# A minibinder against flavodoxin

The starting design is a 79-residue minibinder that lays three helices against the surface loops of its target, a flavodoxin from Bacillota.

Starting binder: EERILSDEELKELFEEFYEEFLKEVELSPTELTSSEIYERFRKLFKEFKERFKERYFKNEEEFKKEFSRLVEIASPFFE

Target: MHGKMLIAYFSASPSRRTEQVAHRIADVIGADLYEIVPAVPYTQDDLNWNDEKSRTSTEMRDPNSRPALGGAPIDLAPYNVIFVGFPIWWYVAPHIINTFLESHDLTGKIIVPFVTSGGSSMGQTTVHLRPSAEGALMKEGRRFEMGETPMAINSWIAALGI

Predicted complex (target, then binder):
Amino acid sequence: MHGKMLIAYFSASPSRRTEQVAHRIADVIGADLYEIVPAVPYTQDDLNWNDEKSRTSTEMRDPNSRPALGGAPIDLAPYNVIFVGFPIWWYVAPHIINTFLESHDLTGKIIVPFVTSGGSSMGQTTVHLRPSAEGALMKEGRRFEMGETPMAINSWIAALGI
Amino acid sequence: EERILSDEELKELFEEFYEEFLKEVELSPTELTSSEIYERFRKLFKEFKERFKERYFKNEEEFKKEFSRLVEIASPFFE
């Protein structure tokens, strides 16, 4: 492997499910970690999926919404493989993931989505993210259970050919 | 105060609803925007809520308690 690997993740809920999975993958493969942080943190009221007026509802109801990034900027130049982790919000990725991808030149990079959340599939996360990652090779990715073993993670990584 | 449904039964009801939602989106003849997917979720969830409420029609207070529990049990689906 000539370049470094990065695990970039968005985790908003108090349970930090995506963060936990991201750290587990990083521990297994030795990748750097980066938290995708919104400029305005999500509150519990914002995360209320049952409230049609909540921030998450409003954002996902608008296909063009792009929540702003906060946190420290990152230079992606050293990384040829970027894993991008997030929960599934109504069958697709939270739109802050689109913001993150669109804010970087991804030409020639490999993007590997990974998801947490209920349900049995990736949904349409990859399909909705591809337009935001022009020039990159976006893998299909996978959904992670909270208890994935190091062996299972290594097998998945090996299958990616990276 | 006696519960009508266990936590596991509420989870199973939500899981059945959620699978119905997934099937509807997966079987769509056209690719849906995030807005279209969201609105389909809300339509199906409203229908689910109405069916759930009819089960508790004579006791509005009990319906509210049980529905609140269901919403909390469903939170991991979005985390």

The binder's first helix covers the target's Tyr91, its second runs past the target's Arg61, and its tail reaches the target's Ser13 and Arg17. All three helices meet the target's Trp49. Nothing here has been measured: the structures and all effects on binding are a model's predictions. Each mutant is made from the incumbent, the best design so far, and compared with it.

## Around the target's Tyr91

Binder Phe21 and Glu26 rest on target Tyr91, Glu31 on target Val127, and Phe41 on target Trp49 and Trp90. What comes of changing Phe21 to Tyr, Glu26 to Asn, Glu31 to Lys and Phe41 to Tyr?

Predicted binding is weaker, so the starting design stays. Tyr21 hydrogen-bonds to the target's Trp90 backbone and Asn26 to its Tyr91, but binder Ser34 loses target Met60. Burying new hydroxyls may cost more than it returns, though no single change can be blamed.

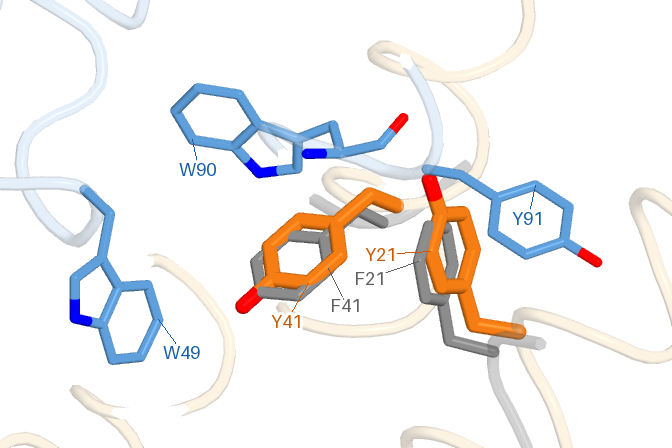
Phe41 to Tyr and Phe21 to Tyr, old side chains gray and new orange, with target Trp49, Trp90 and Tyr91 in blue. The close-ups each come from a single predicted structure, whose polar contacts are dashed; the description keeps to bonds found in a majority of the models.

Binder Leu22, in the first helix, also lies against target Tyr91. How does Leu22 to Glu fare?

Predicted binding is stronger, and this mutant becomes the incumbent. Glu22 still touches the ring and adds hydrogen bonds to the backbone and side chain of target Ser121. Its methylenes probably stand in for leucine while its carboxylate reaches polar partners.

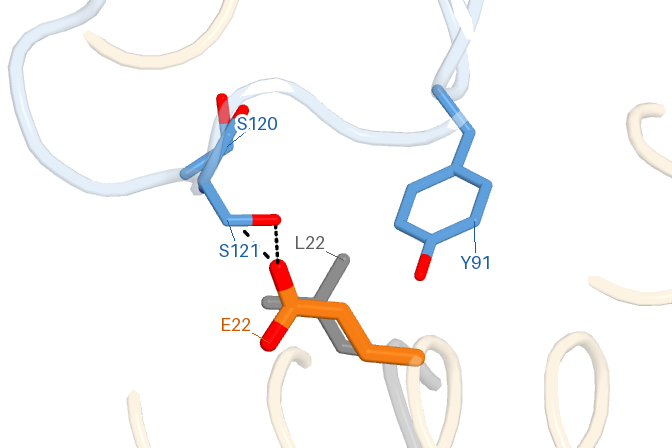
Leu22 to Glu, with target Tyr91, Ser120 and Ser121.

## The edges of the interface

Binder Ser75, in the third helix, only grazes target Trp49. What does Ser75 to Phe do?

Predicted binding is about the same, and serine stays. The ring reaches target Ser13, a small polar residue that probably offers it little.

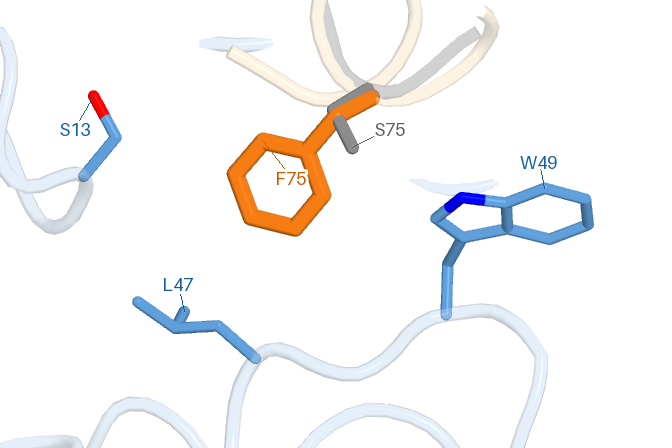
Ser75 to Phe, with target Ser13, Leu47 and Trp49.

The binder's loop residue Glu31 now just brushes target Val127. What follows from Glu31 to Asp?

The incumbent stands, with predicted binding essentially unchanged. Asp31 has no lasting target contact, suggesting that the longer acid contributes little.

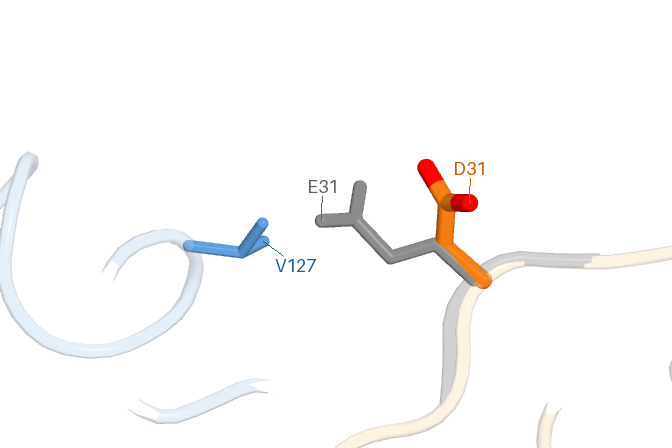
Glu31 to Asp, with target Val127.

## Around the target's Trp49

Binder Phe14 touches target Trp49, Glu26 hydrogen-bonds to target Tyr91, and Glu39 pairs with target Arg61. Binder Arg42 bonds to the target's Trp49 backbone and lies along its Asn50 and Glu52. What is the effect of Phe14 to Ser, Glu26 to Lys, Glu39 to Asp and Arg42 to Trp?

Predicted binding is far weaker, and the mutant is dropped. Asp39 keeps the salt bridge, but Ser14 loses contact, Lys26 hardly reaches the tyrosine, and Trp42 covers the same loop without arginine's hydrogen bond. These losses may add up.

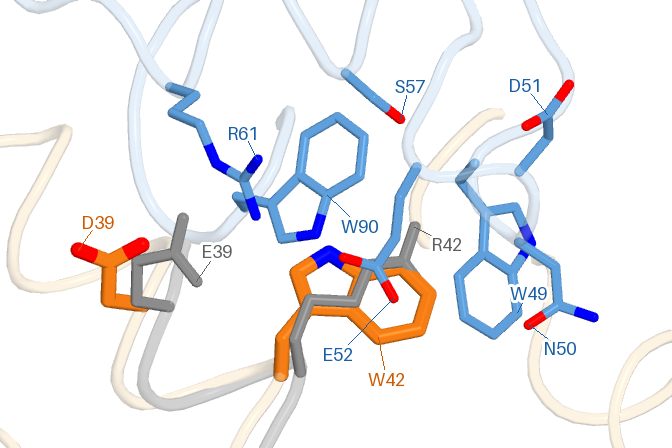
Arg42 to Trp and Glu39 to Asp, with target Trp49, Asn50, Glu52 and Arg61.

Like Arg42, binder Ala74 meets target Trp49, which Ser75 skims. The binder's terminal Glu79 touches target Ser13, hydrogen-bonds to target Ser15 and Thr116, and pairs with target Arg17. What about Arg42 to Asn, Ala74 to Arg, Ser75 to Thr and Glu79 to Phe?

The incumbent stays, as predicted binding is much weaker. The binder shifts: Asn42 loses contact, while Arg74, Thr75 and Phe79 find the target's Gly119, Ser120 and Leu47, respectively. Lost polar anchors, or a bulky residue in alanine's place, could explain the move.

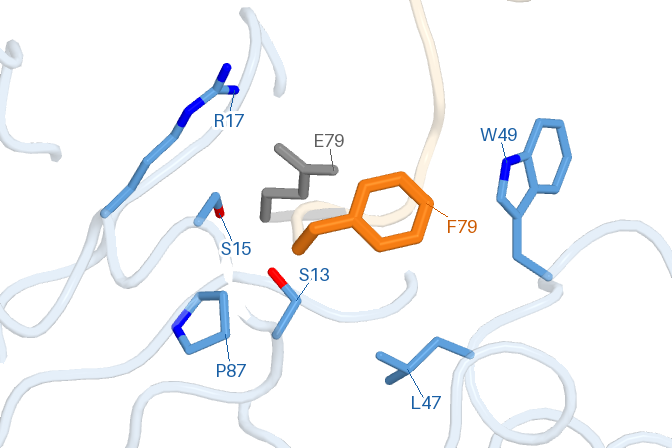
Glu79 to Phe, with target Ser13, Ser15, Arg17 and Leu47.

Binder Phe45, in the second helix, sits against target Trp49. How does Phe45 to Gln compare?

This change alone makes predicted binding far weaker and is discarded. Gln45 hydrogen-bonds to target Asn50 instead, and binder Glu26 loses target Tyr91. A polar amide apparently cannot replace a nonpolar ring against the tryptophan.

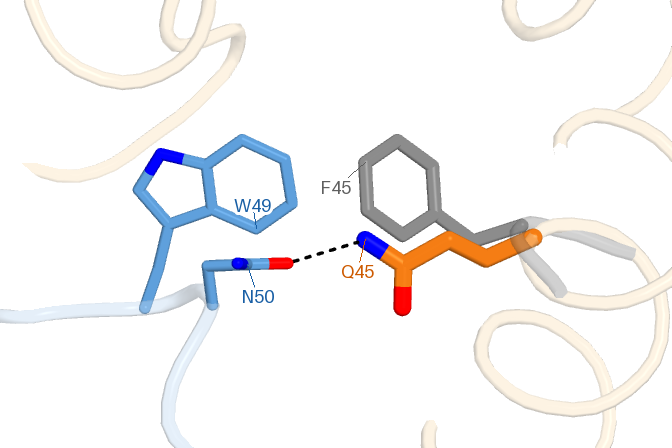
Phe45 to Gln, with target Trp49 and Asn50.

Binder Phe21 meets target Tyr91, Ser34 hydrogen-bonds to target Met60 and His95, Val71 touches target Trp49 and Asn50, and Phe78 nestles among target Trp49, Trp89 and Trp90. What happens with Phe21 to Ile, Ser34 to Ile, Val71 to Ser and Phe78 to Ile?

Much weaker predicted binding leaves the incumbent in place. Ile21 keeps its partner, but Ile34 trades hydrogen bonds for packing, Ser71 makes only faint contact, and Ile78 leaves the tryptophans for target Ser117. Uncovering those rings is one plausible cause.

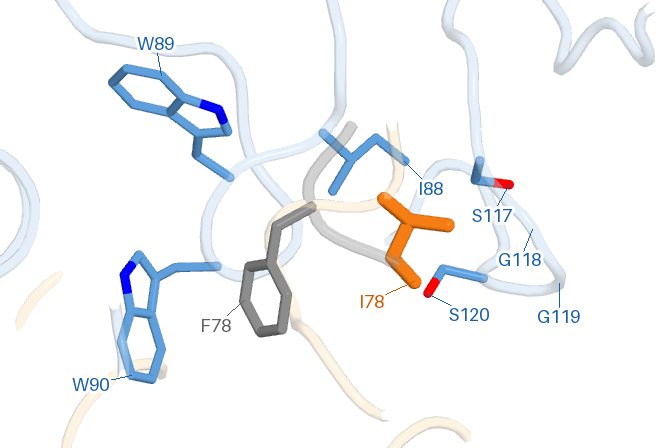
Phe78 to Ile, with target Trp89, Trp90 and Ser117.

## The target's Ser117 to Ser121 loop

Binder Lys11 has no regular partner, Glu26 bonds to target Tyr91, and Pro76 shares a backbone hydrogen bond with target Gly118. Binder Phe77 covers the target's Gly119 and Ser120, its backbone bonding to target Ser117. What results from Lys11 to Arg, Glu26 to Asp, Pro76 to Glu and Phe77 to Tyr?

Stronger predicted binding makes this the new incumbent. Those contacts persist, Arg11 stays free, and Glu76 settles against target Gly118. Binder Tyr18 and Ser75 gain hydrogen bonds to target Ser120 and Trp49, respectively, although binder Phe14 and Ile37 lose their packing. A closer fit along the loop may be responsible, but the credit belongs to the set.

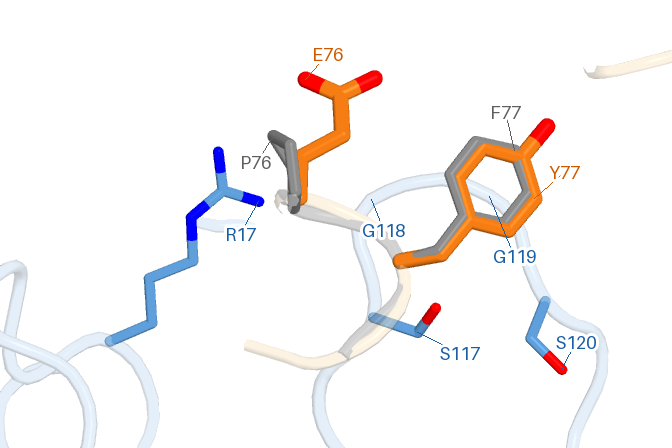
Phe77 to Tyr and Pro76 to Glu, with target Arg17 and Ser117 through Ser120.

Binder Tyr77 now lies over target Gly119 and Ser120. Where does Tyr77 to Leu lead?

Predicted binding is weaker, so tyrosine stays. Leu77 keeps the backbone bond but moves onto target Gly118, and binder Tyr18 loses target Ser120. A flat ring probably fits this glycine-rich stretch better than a branched chain.

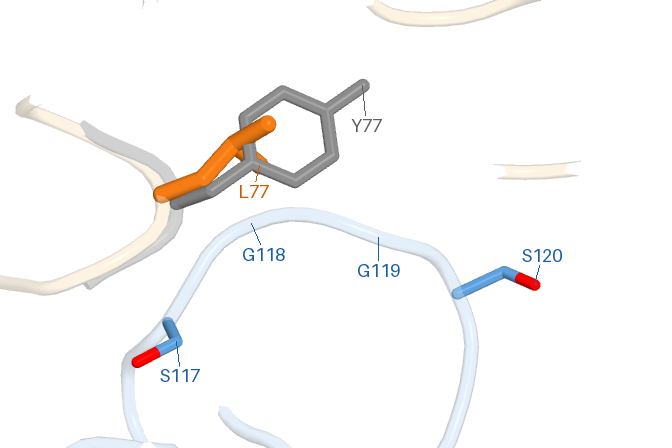
Tyr77 to Leu, with target Ser117 through Ser120.

## The binder's acidic side chains

In the incumbent, Glu79 touches target Ser13 and hydrogen-bonds to target Ser15 and, through its own backbone, target Thr116. What does Glu79 to Arg bring?

Predicted binding hardly moves, and glutamate is retained. Arg79 gives up the serine hydrogen bond and sits near the like charge of target Arg17. The surviving backbone bond may matter more than the side chain.

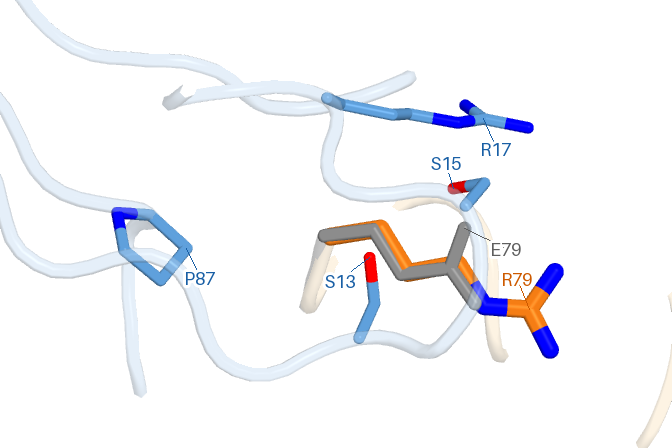
Glu79 to Arg, with target Ser13, Ser15, Arg17 and Pro87.

Binder Glu15, in the first helix, makes no consistent target contact. How does Glu15 to Asp turn out?

With predicted binding about level, the change is not kept. Asp15 also stays clear of the target and preserves the charge, which likely explains the tolerance.

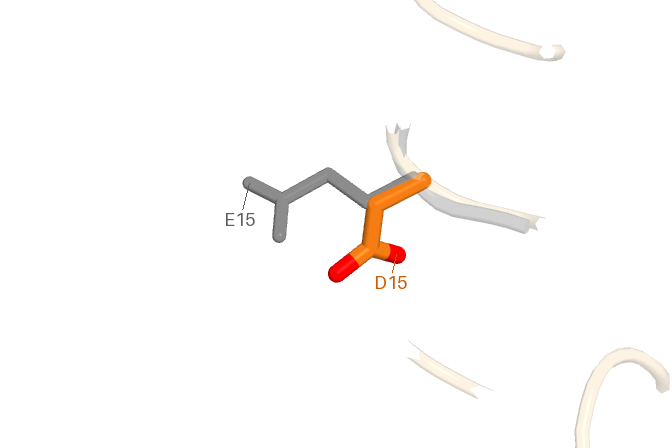
Glu15 to Asp, with no target residue near enough to draw.

Binder Glu39, in the second helix, forms a salt bridge with target Arg61. What does Glu39 to Asp do alone?

Predicted binding is much the same, and the incumbent remains. The shorter acid scarcely reaches the arginine, so the bridge seems dispensable, perhaps because water competes for both charges.

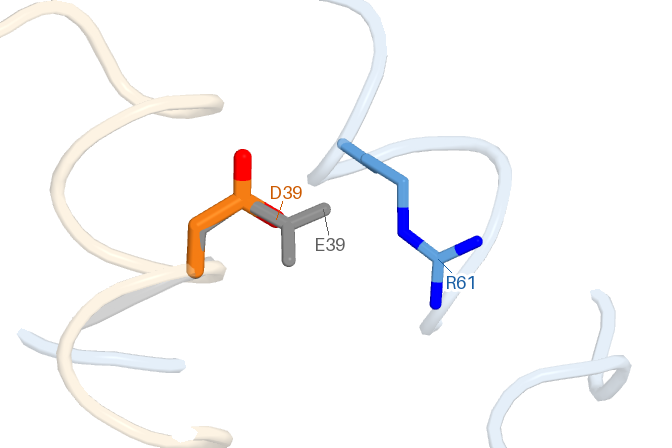
Glu39 to Asp, with target Arg61.

## Around the target's Trp89 and Trp90

Binder Phe78 sits among the target's tryptophans, with Glu79 bonded to target Ser15 and Thr116. Binder Tyr18 bonds to target Ser120, and Val25 touches target Tyr91. What comes of Tyr18 to Thr, Val25 to Thr, Phe78 to Met and Glu79 to Thr?

The mutant is set aside with far weaker predicted binding. Thr18 and Thr25 make little or no contact, Met78 loses target Trp89, and Thr79 leaves its former partners for that ring. Both the first helix and the tail seem to loosen, and their shares cannot be separated.

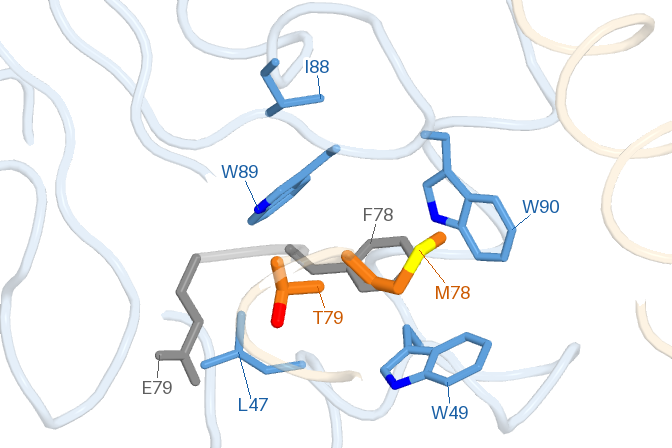
Glu79 to Thr and Phe78 to Met, the old binder overlaid on the new pose, with target Trp49, Trp89 and Trp90.

Binder Asp26 bonds to target Tyr91, Ser35 and Glu39 hold target Arg61 by its backbone and charge, and Phe78 contacts the tryptophans. How do Asp26 to Lys, Ser35 to Ile, Glu39 to Trp and Phe78 to Leu fare?

Predicted binding is far weaker, and none is carried forward. Lys26 and Ile35 lose their hydrogen bonds, Trp39 leans on the arginine, and Leu78 keeps target Trp49 but not Trp89 or Trp90. Lost polar bonds and reduced aromatic packing may both contribute.

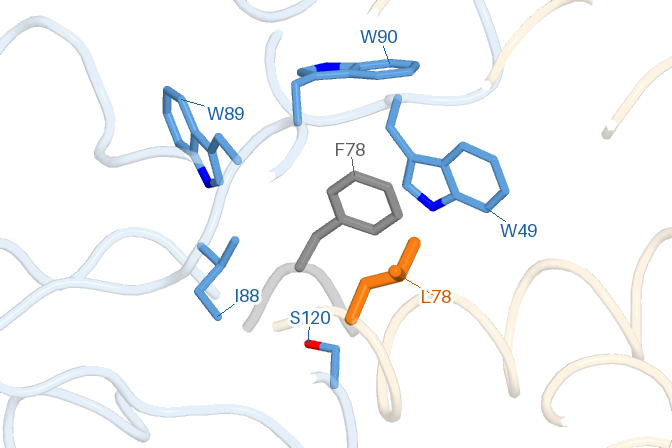
Phe78 to Leu, with target Trp49, Trp89, Trp90 and Ser120.

## The whole interface

The best design carries Lys11 to Arg, Leu22 to Glu, Glu26 to Asp, Pro76 to Glu and Phe77 to Tyr. Its predicted binding is stronger than the starting design's, and its interface is confidently modelled.

Final binder: EERILSDEELRELFEEFYEEFEKEVDLSPTELTSSEIYERFRKLFKEFKERFKERYFKNEEEFKKEFSRLVEIASEYFE

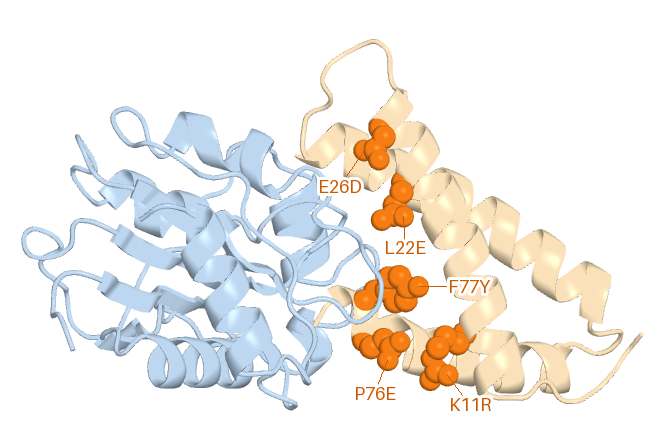
The final complex, target pale blue and binder pale orange, with side chains that differ from the start as orange spheres.

The predictions favor aromatic packing bordered by hydrogen bonds. Single changes give the clearest evidence: binder Phe45 against target Trp49, a ring at binder position 77 over target Gly119 and Ser120, and binder Glu22 spanning target Tyr91 and Ser121.

Grouped changes suggest, less firmly, keeping binder Phe78 among the tryptophans, Tyr18 by target Ser120, Phe21, Val25 and an acid at 26 around target Tyr91, and Ser34, Ser35 and Arg42 bonded to the target's backbone. Binder positions 15, 31, 39, 75 and 79 tolerate the single changes tried. The predictions argue against trading the interface's rings for polar or aliphatic side chains, and, more tentatively, against replacing its hydrogen-bonding anchors with hydrophobic bulk.